The target is acylphosphatase from Chloroflexota.

Target sequence: MKTVELTVRGRVQGVGFRIFVAMTADRLKISGWVKNLPDGSVQIRATAPRLVIDELITAIGVGPRGSRVEQVETRKQKTPGNLPGGFEIRQGFAIAEFRDGGDG

Starting nanobody, numbered sequentially along its chain: QVQLVESGGALVQPGGSLRLSCAASGFTLGNVLMRWYRQAPGKEREWVAGINTGDGTTSYEDSVKGRFTISRDDARNTVYLQMNSLKPEDTAVYYCAKTDVDDDSEDEEYWGQGTQVTVSS

The two are predicted to dock like this:
């Protein structure tokens, strides 16, 4: 098992990217989370076998319709002792007083 | 308040079919991730199927692909799981879940109380 942190840059917020990532992670049985960052990027924490993480990265590079992935930065992370039981979508930035108006 | 109520679970023979319903209240089905999970006795809960209600995209766990279909009916505010060619290993309590992407709460998932599916000869 490997744990990575991915930072995805481009047109990746407000285009359903977080839901796309969560649905991909469900299919691949990946544990972790995804959230939006204030700088417009999407951050993903993923724990899975190396080949499964590679498949996630390939899927992320394609992204959902309406997205444009320009960069995927990968950072290795220590696998936490308490893994989440699945893949979660998290709020990723300081409260903006209103709901996200995009696809997530 | 968000509420999910699963129904339609029953005892069926192998090869049979069931349709599970997840009636939602407190939100509309637009632009959310709706998921079905199941938990067999003595096992961890596992993901079964999901639907992005914004664009209609669906995905399935490999062992149910081609047998199970997730769908929705916006007029009834209900998500369905059509289960065909049922096998004894499909025996579990089935749960519907909503993953909220628009809430301030970090890891908020809303769950129903589940419906029992038993496949036995």

Every structure and outcome here is a computed prediction, and none has been measured.

Trial 1 makes the replacements L33A, D102K and D103H in the binder. L33, in CDR1, rests against target I19 and M23, while the CDR3 aspartates have no steady partner. By the prediction, the set appears to compromise binding. No reliable pose emerges, though alanine is plausibly too short to cover this hydrophobic patch. The starting sequence remains the working design.

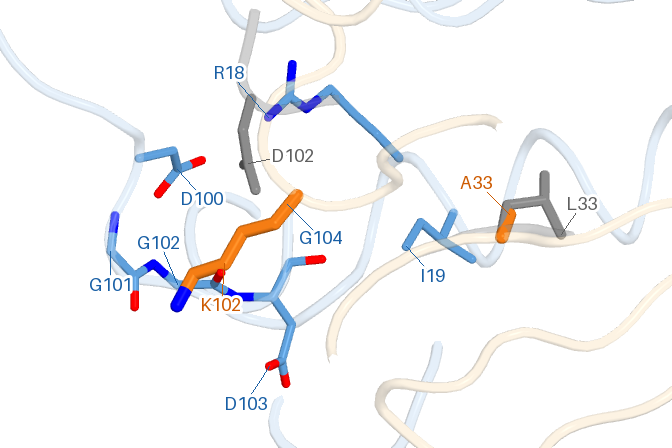
L33A and D102K overlaid on the earlier pose near target R18 and I19, with old side chains gray, new ones orange and target residues blue. The close-ups each come from a single predicted structure, whose polar contacts are dashed; only those that persist from model to model count as bonds in the text.

Trial 2 pairs N52V with D104F. N52, in CDR2, lies against target I19 and M23; D104, in CDR3, grazes target Q91 and I95. Introduce both and you get a decline in predicted binding. The binder cannot be placed with confidence, so the cause stays open.

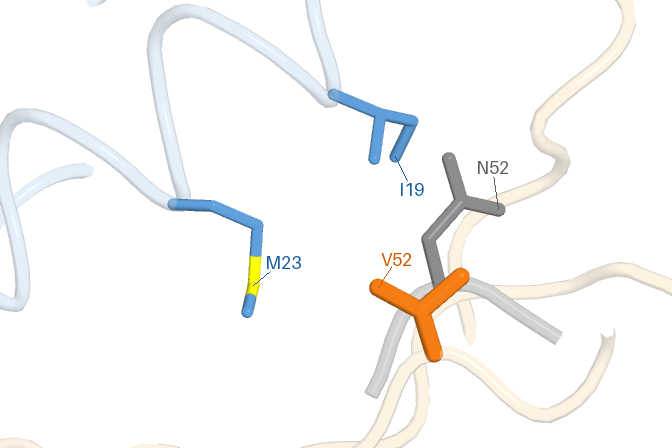
N52V beside target I19 and M23.

Trial 3 combines V32F, L33V and T58S. Beside L33's contact with target I19 and M23, binder V32 brushes the isoleucine and T58 the methionine. These replacements weaken modelled binding to the target. The pose is uncertain, but shortening residue 33 may again cost hydrophobic contact.

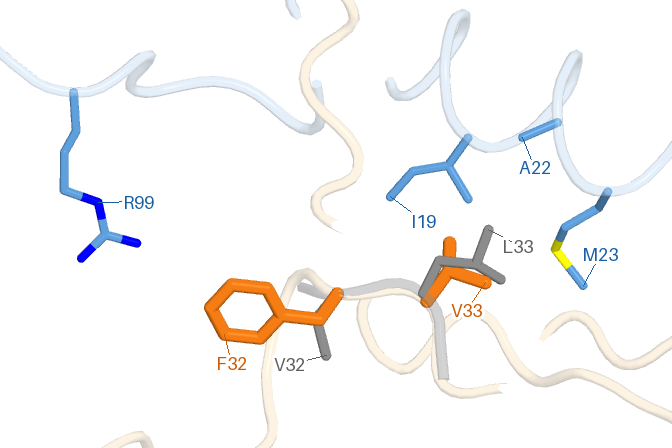
L33V and V32F overlaid on the earlier pose near target I19, A22 and M23.

Trial 4 tests N52Y, T57I and D104K. N52 meets target I19 and M23, T57 skims that methionine, and D104 skims target Q91 and I95. Predicted affinity goes down. There is no dependable complex to inspect, although tyrosine may be too bulky for position 52.

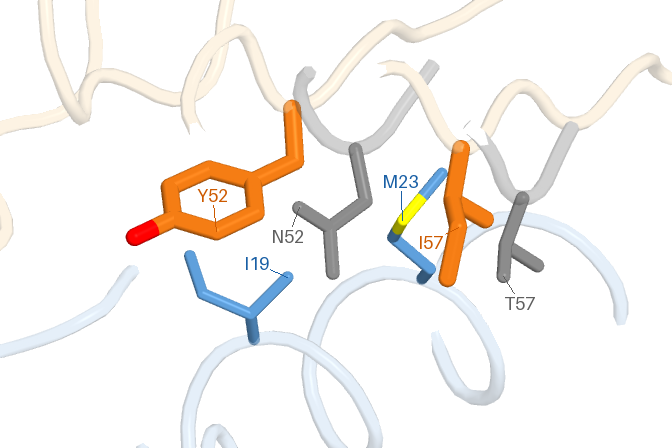
N52Y and T57I beside target I19 and M23.

Trial 5 brings in N31R, T58M and V101W. N31 and T58 lightly touch target I19 and M23 respectively, while V101, in CDR3, sits against target I19 and I89. Against the working design, the result is predicted to be a poorer binder. Its placement is unresolved; tryptophan may overfill the space that valine occupies.

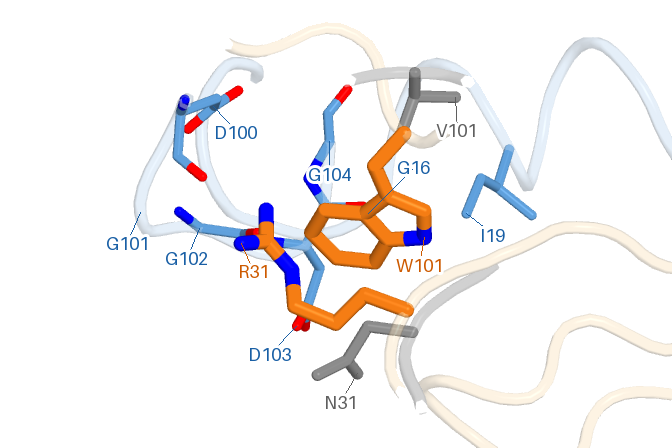
V101W and N31R overlaid on the earlier pose near target G16 and I19.

Trial 6 makes G50L, E106F and D107Y. G50, in CDR2, just reaches target M23; in CDR3, E106 grazes target Q91 and D107 leans on target R90. In the model, the combination appears to impair binding. No clear pose results. One possibility is that a side chain crowds the site where glycine had none.

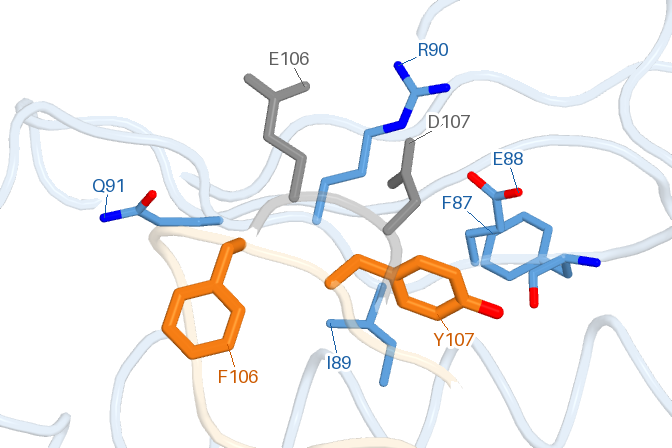
D107Y and E106F overlaid on the earlier pose near target I89, R90 and Q91.

Trial 7 tries G50Y, D102N and D104I. G50 has marginal contact with target M23, as does D104 with target Q91 and I95, and D102 has no regular partner. Make these changes and predicted binding declines. Crowding at position 50 would fit again, but without a trustworthy pose this is conjecture.

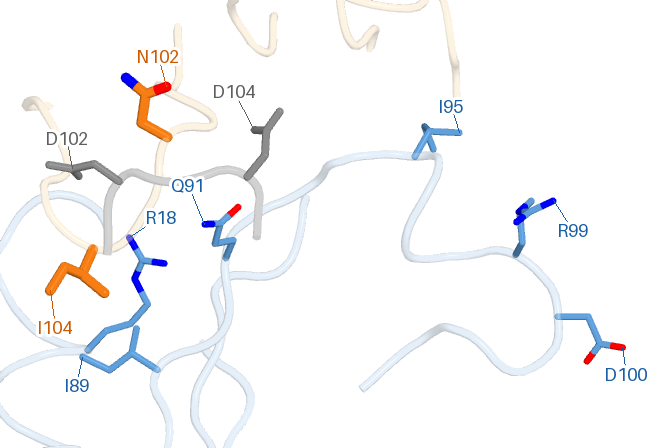
D102N and D104I near target R18, Q91 and I95.

Trial 8 changes CDR3 with D102S, E106I and D107N. D102 has no lasting contact, E106 brushes target Q91, and D107 rests on target R90. Together the replacements strengthen predicted binding to the target. S102 remains free, I106 brushes the same glutamine, and N107 only grazes the arginine, so the contacts do not explain the gain. Removing negative charge from a very acidic loop may help. All three enter the working design.

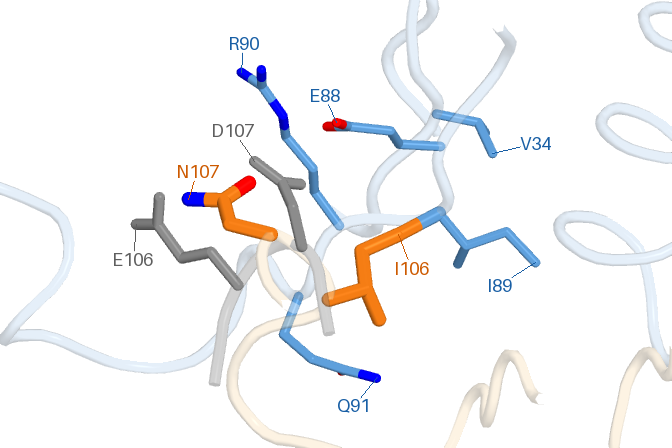
D107N and E106I beside target I89, R90 and Q91.

Trial 9 applies V101L, S105E and I106E. V101 now contacts target R18, I19 and I89, with a backbone hydrogen bond to the arginine; S105 and I106 skim target Q91. Computed affinity falls. The pose shifts: L101 keeps the isoleucines but loses the arginine, and binder N52 leaves target M23. E105 still skims the glutamine, while E106 has no steady contact. The lost interactions or the added negative charge could be responsible.

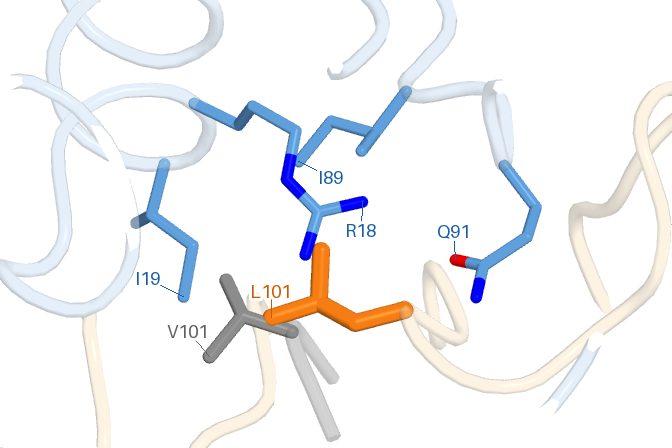
V101L among target R18, I19 and I89.

Trial 10 pairs L33Y with S59D. L33 covers target I19 and M23, and S59, in CDR2, just reaches the methionine. Compared with the working design, the variant is predicted to be a better binder. Y33 keeps leucine's partners, adds target A22 and D26, and hydrogen bonds to that aspartate. D59 lies against target M23 and forms a salt bridge with target R27.

Tyrosine seems suited to this helix, offering a ring to its nonpolar face and a hydroxyl to the neighbouring acid. The gains apparently outweigh binder N52 losing target M23 and binder K65 approaching the like-charged target R27. Both replacements are carried forward, and neither can take sole credit.

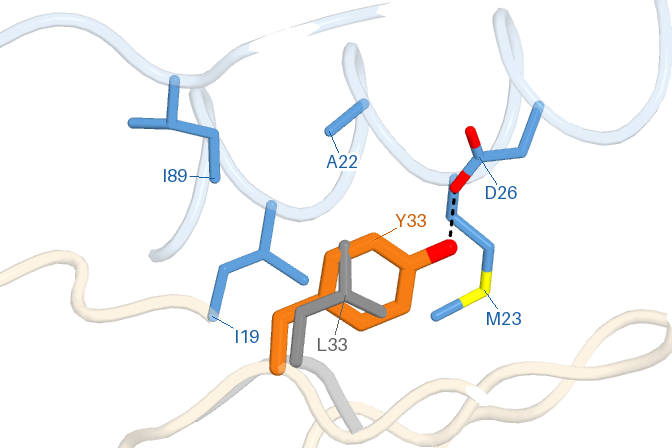
L33Y beside target I19, A22, M23 and D26.

Trial 11 introduces I51F, D104K and E108K. I51, in CDR2, grazes target M23, and neither CDR3 acid has a steady contact at this stage. According to the prediction, the set appears to boost binding. F51 still only grazes the methionine, K104 brushes target E97, and K108 stays free. These contacts explain little, though a less acidic CDR3 may again be favorable. All three join the working design.

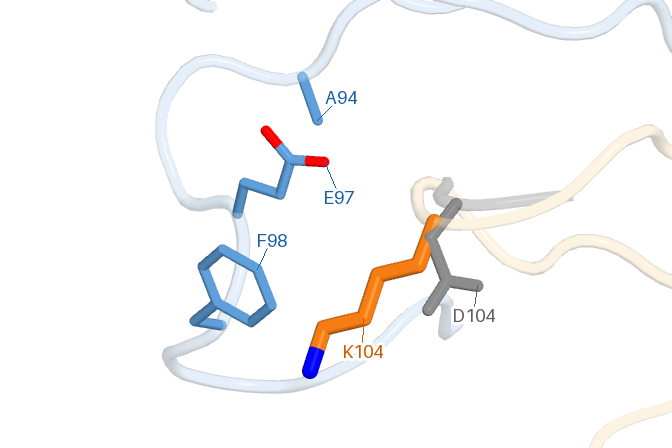
D104K near target A94, E97 and F98.

Trial 12 makes Y33L, V101L and N107D. Y33 covers target I19, A22 and M23 and hydrogen bonds to target D26. V101 touches target I19 and I89 and bonds through its backbone to target R18, while N107 now hydrogen bonds to the backbone of target R90. Introduce the three and you get a large decline in predicted binding.

L101 preserves valine's contacts, but L33 loses target A22 and D26, D107 merely brushes target Q91, and binder D59 slips off target M23. The missing hydrogen bonds are a likely cause. Unlike asparagine, a charged aspartate side chain cannot donate one to a backbone carbonyl.

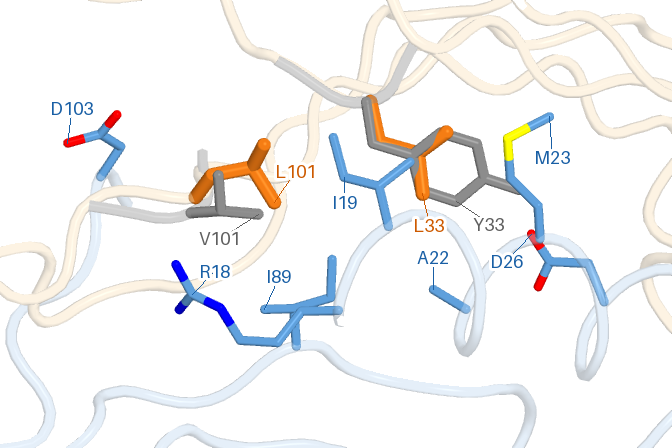
Y33L and V101L near target R18, I19, D26 and I89.

Trial 13 combines Y33L, K104Y and I106E. Y33 holds the target helix from I19 to D26, while K104 and I106 lightly touch target E97 and Q91 respectively. The replacements leave predicted binding about as it is.

L33 again gives up target A22 and D26, and binder D59 loses target M23. However, Y104 settles against target F93, F98 and G101, and E106 makes a backbone hydrogen bond to target Q91. Binder D103 gains packing and a backbone hydrogen bond with target F93, and binder N107 bonds to the backbone of target I89. These CDR3 gains may offset the CDR1 loss. The working design is unchanged.

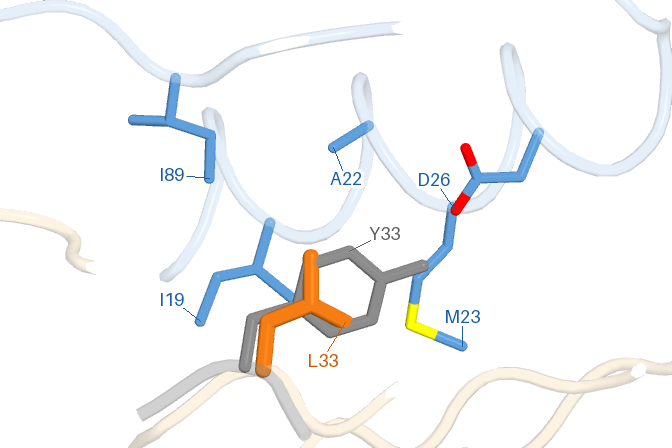
Y33L beside target I19, A22, M23 and D26.

Trial 14 pairs Y33L with D103E. Y33 has the same helix contacts, and D103 forms a salt bridge with target R18, hydrogen bonds to target N36 and rests on target A94. Predicted affinity drops. E103 keeps the polar interactions but loses the alanine, while the losses at binder positions 33 and 59 recur. This time, it seems, nothing compensates for removing the tyrosine.

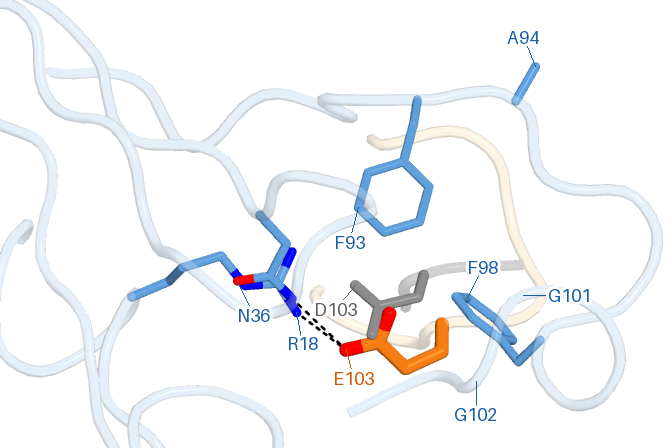
D103E near target R18, N36 and A94.

Trial 15 tests N31K, S102Y and N107W. N31 has no stable partner, S102 skims target R18, and N107 bonds to the backbone of target R90. Against the working design, this is predicted to be a much poorer binder. No credible pose is found. Tryptophan may be unable to reproduce asparagine's compact hydrogen bond, although the other replacements could contribute.

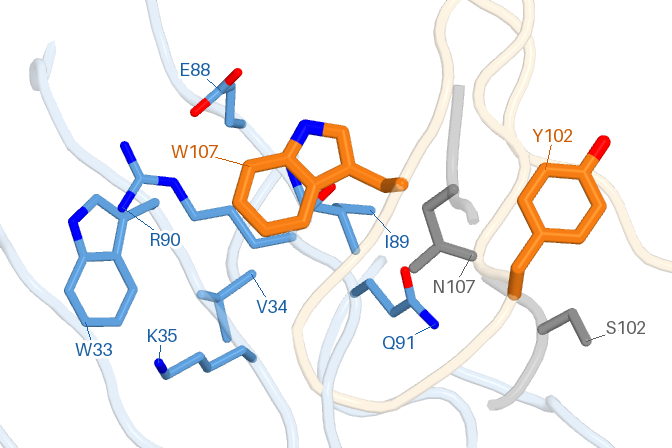
N107W and S102Y overlaid on the earlier pose near target I89, R90 and Q91.

Trial 16 makes N52W and D103Y. N52 lies against target I19, and D103 engages target R18, N36 and A94. In the model, the pair appears to compromise binding severely. The new contacts cannot be read reliably, but tyrosine lacks the charge for the salt bridge, and tryptophan may crowd the helix.

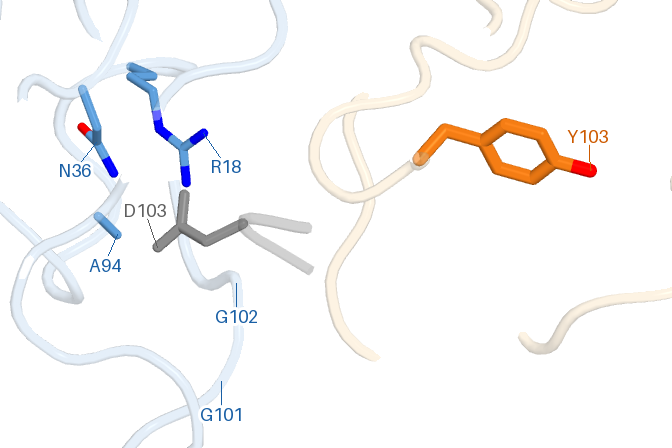
D103Y overlaid on the earlier pose near target R18, N36 and A94.

Trial 17 combines T57W with T99E. T57 brushes target M23, and T99, in CDR3, sits against target I89. Introduce these and predicted binding declines steeply. The complex is too uncertain to show why; a charge beside the nonpolar isoleucine and added bulk in CDR2 are both plausible causes.

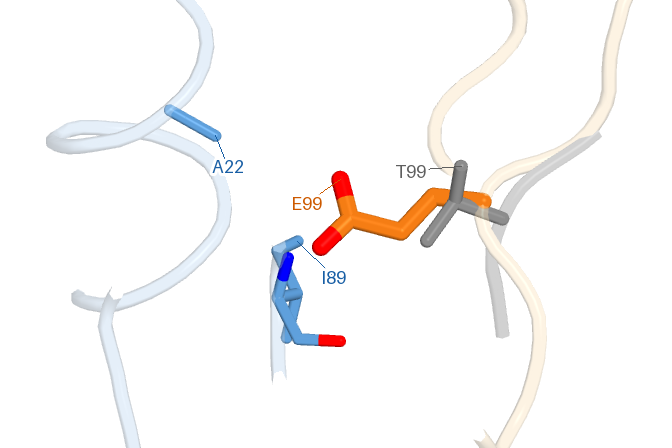
T99E overlaid on the earlier pose near target A22 and I89.

The best design overall comes from trial 11 and is predicted to bind far better than the start. It carries L33Y, I51F, S59D, D102S, D104K, E106I, D107N and E108K.

Final sequence: QVQLVESGGALVQPGGSLRLSCAASGFTLGNVYMRWYRQAPGKEREWVAGFNTGDGTTDYEDSVKGRFTISRDDARNTVYLQMNSLKPEDTAVYYCAKTDVSDKSINKEYWGQGTQVTVSS

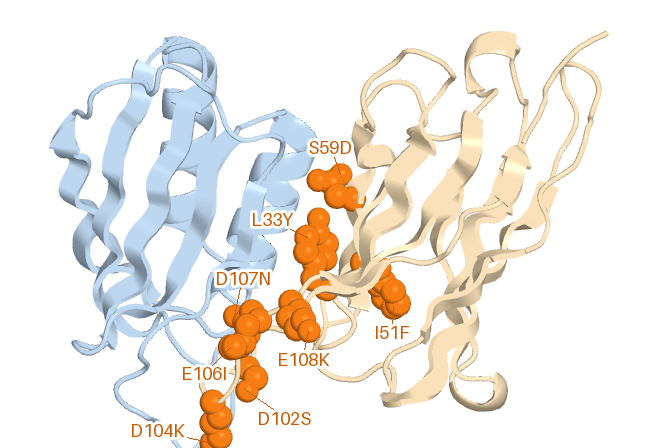
The final complex, with the target pale blue, the binder pale orange and side chains that differ from the start as orange spheres.

For this target, the predictions favor a binder that covers the hydrophobic surface of I19, A22, M23 and I89 while pairing with the charges around it. Tyrosine at binder position 33 supplies both packing and a hydrogen bond to target D26. Binder R35 and W47 also engage that aspartate, and the binder acids D59 and E61 pair with target R27 and K29. Positions 35, 47 and 61 are never varied, so their importance rests on modelled contacts alone.

In CDR3, the favored residues are compact T99 and V101 against target I89, aspartate at 103 for target R18 and N36, and asparagine at 107 for the backbone of target R90. Elsewhere in that loop, less negative charge accompanies better predicted binding.

The predictions discourage small side chains at binder position 33, bulky ones at 50, 52, 101 and 107, an acid at 99, and loss of the acid at 103. Because every trial changes several residues, these preferences are inferred from combinations, and none is established on its own.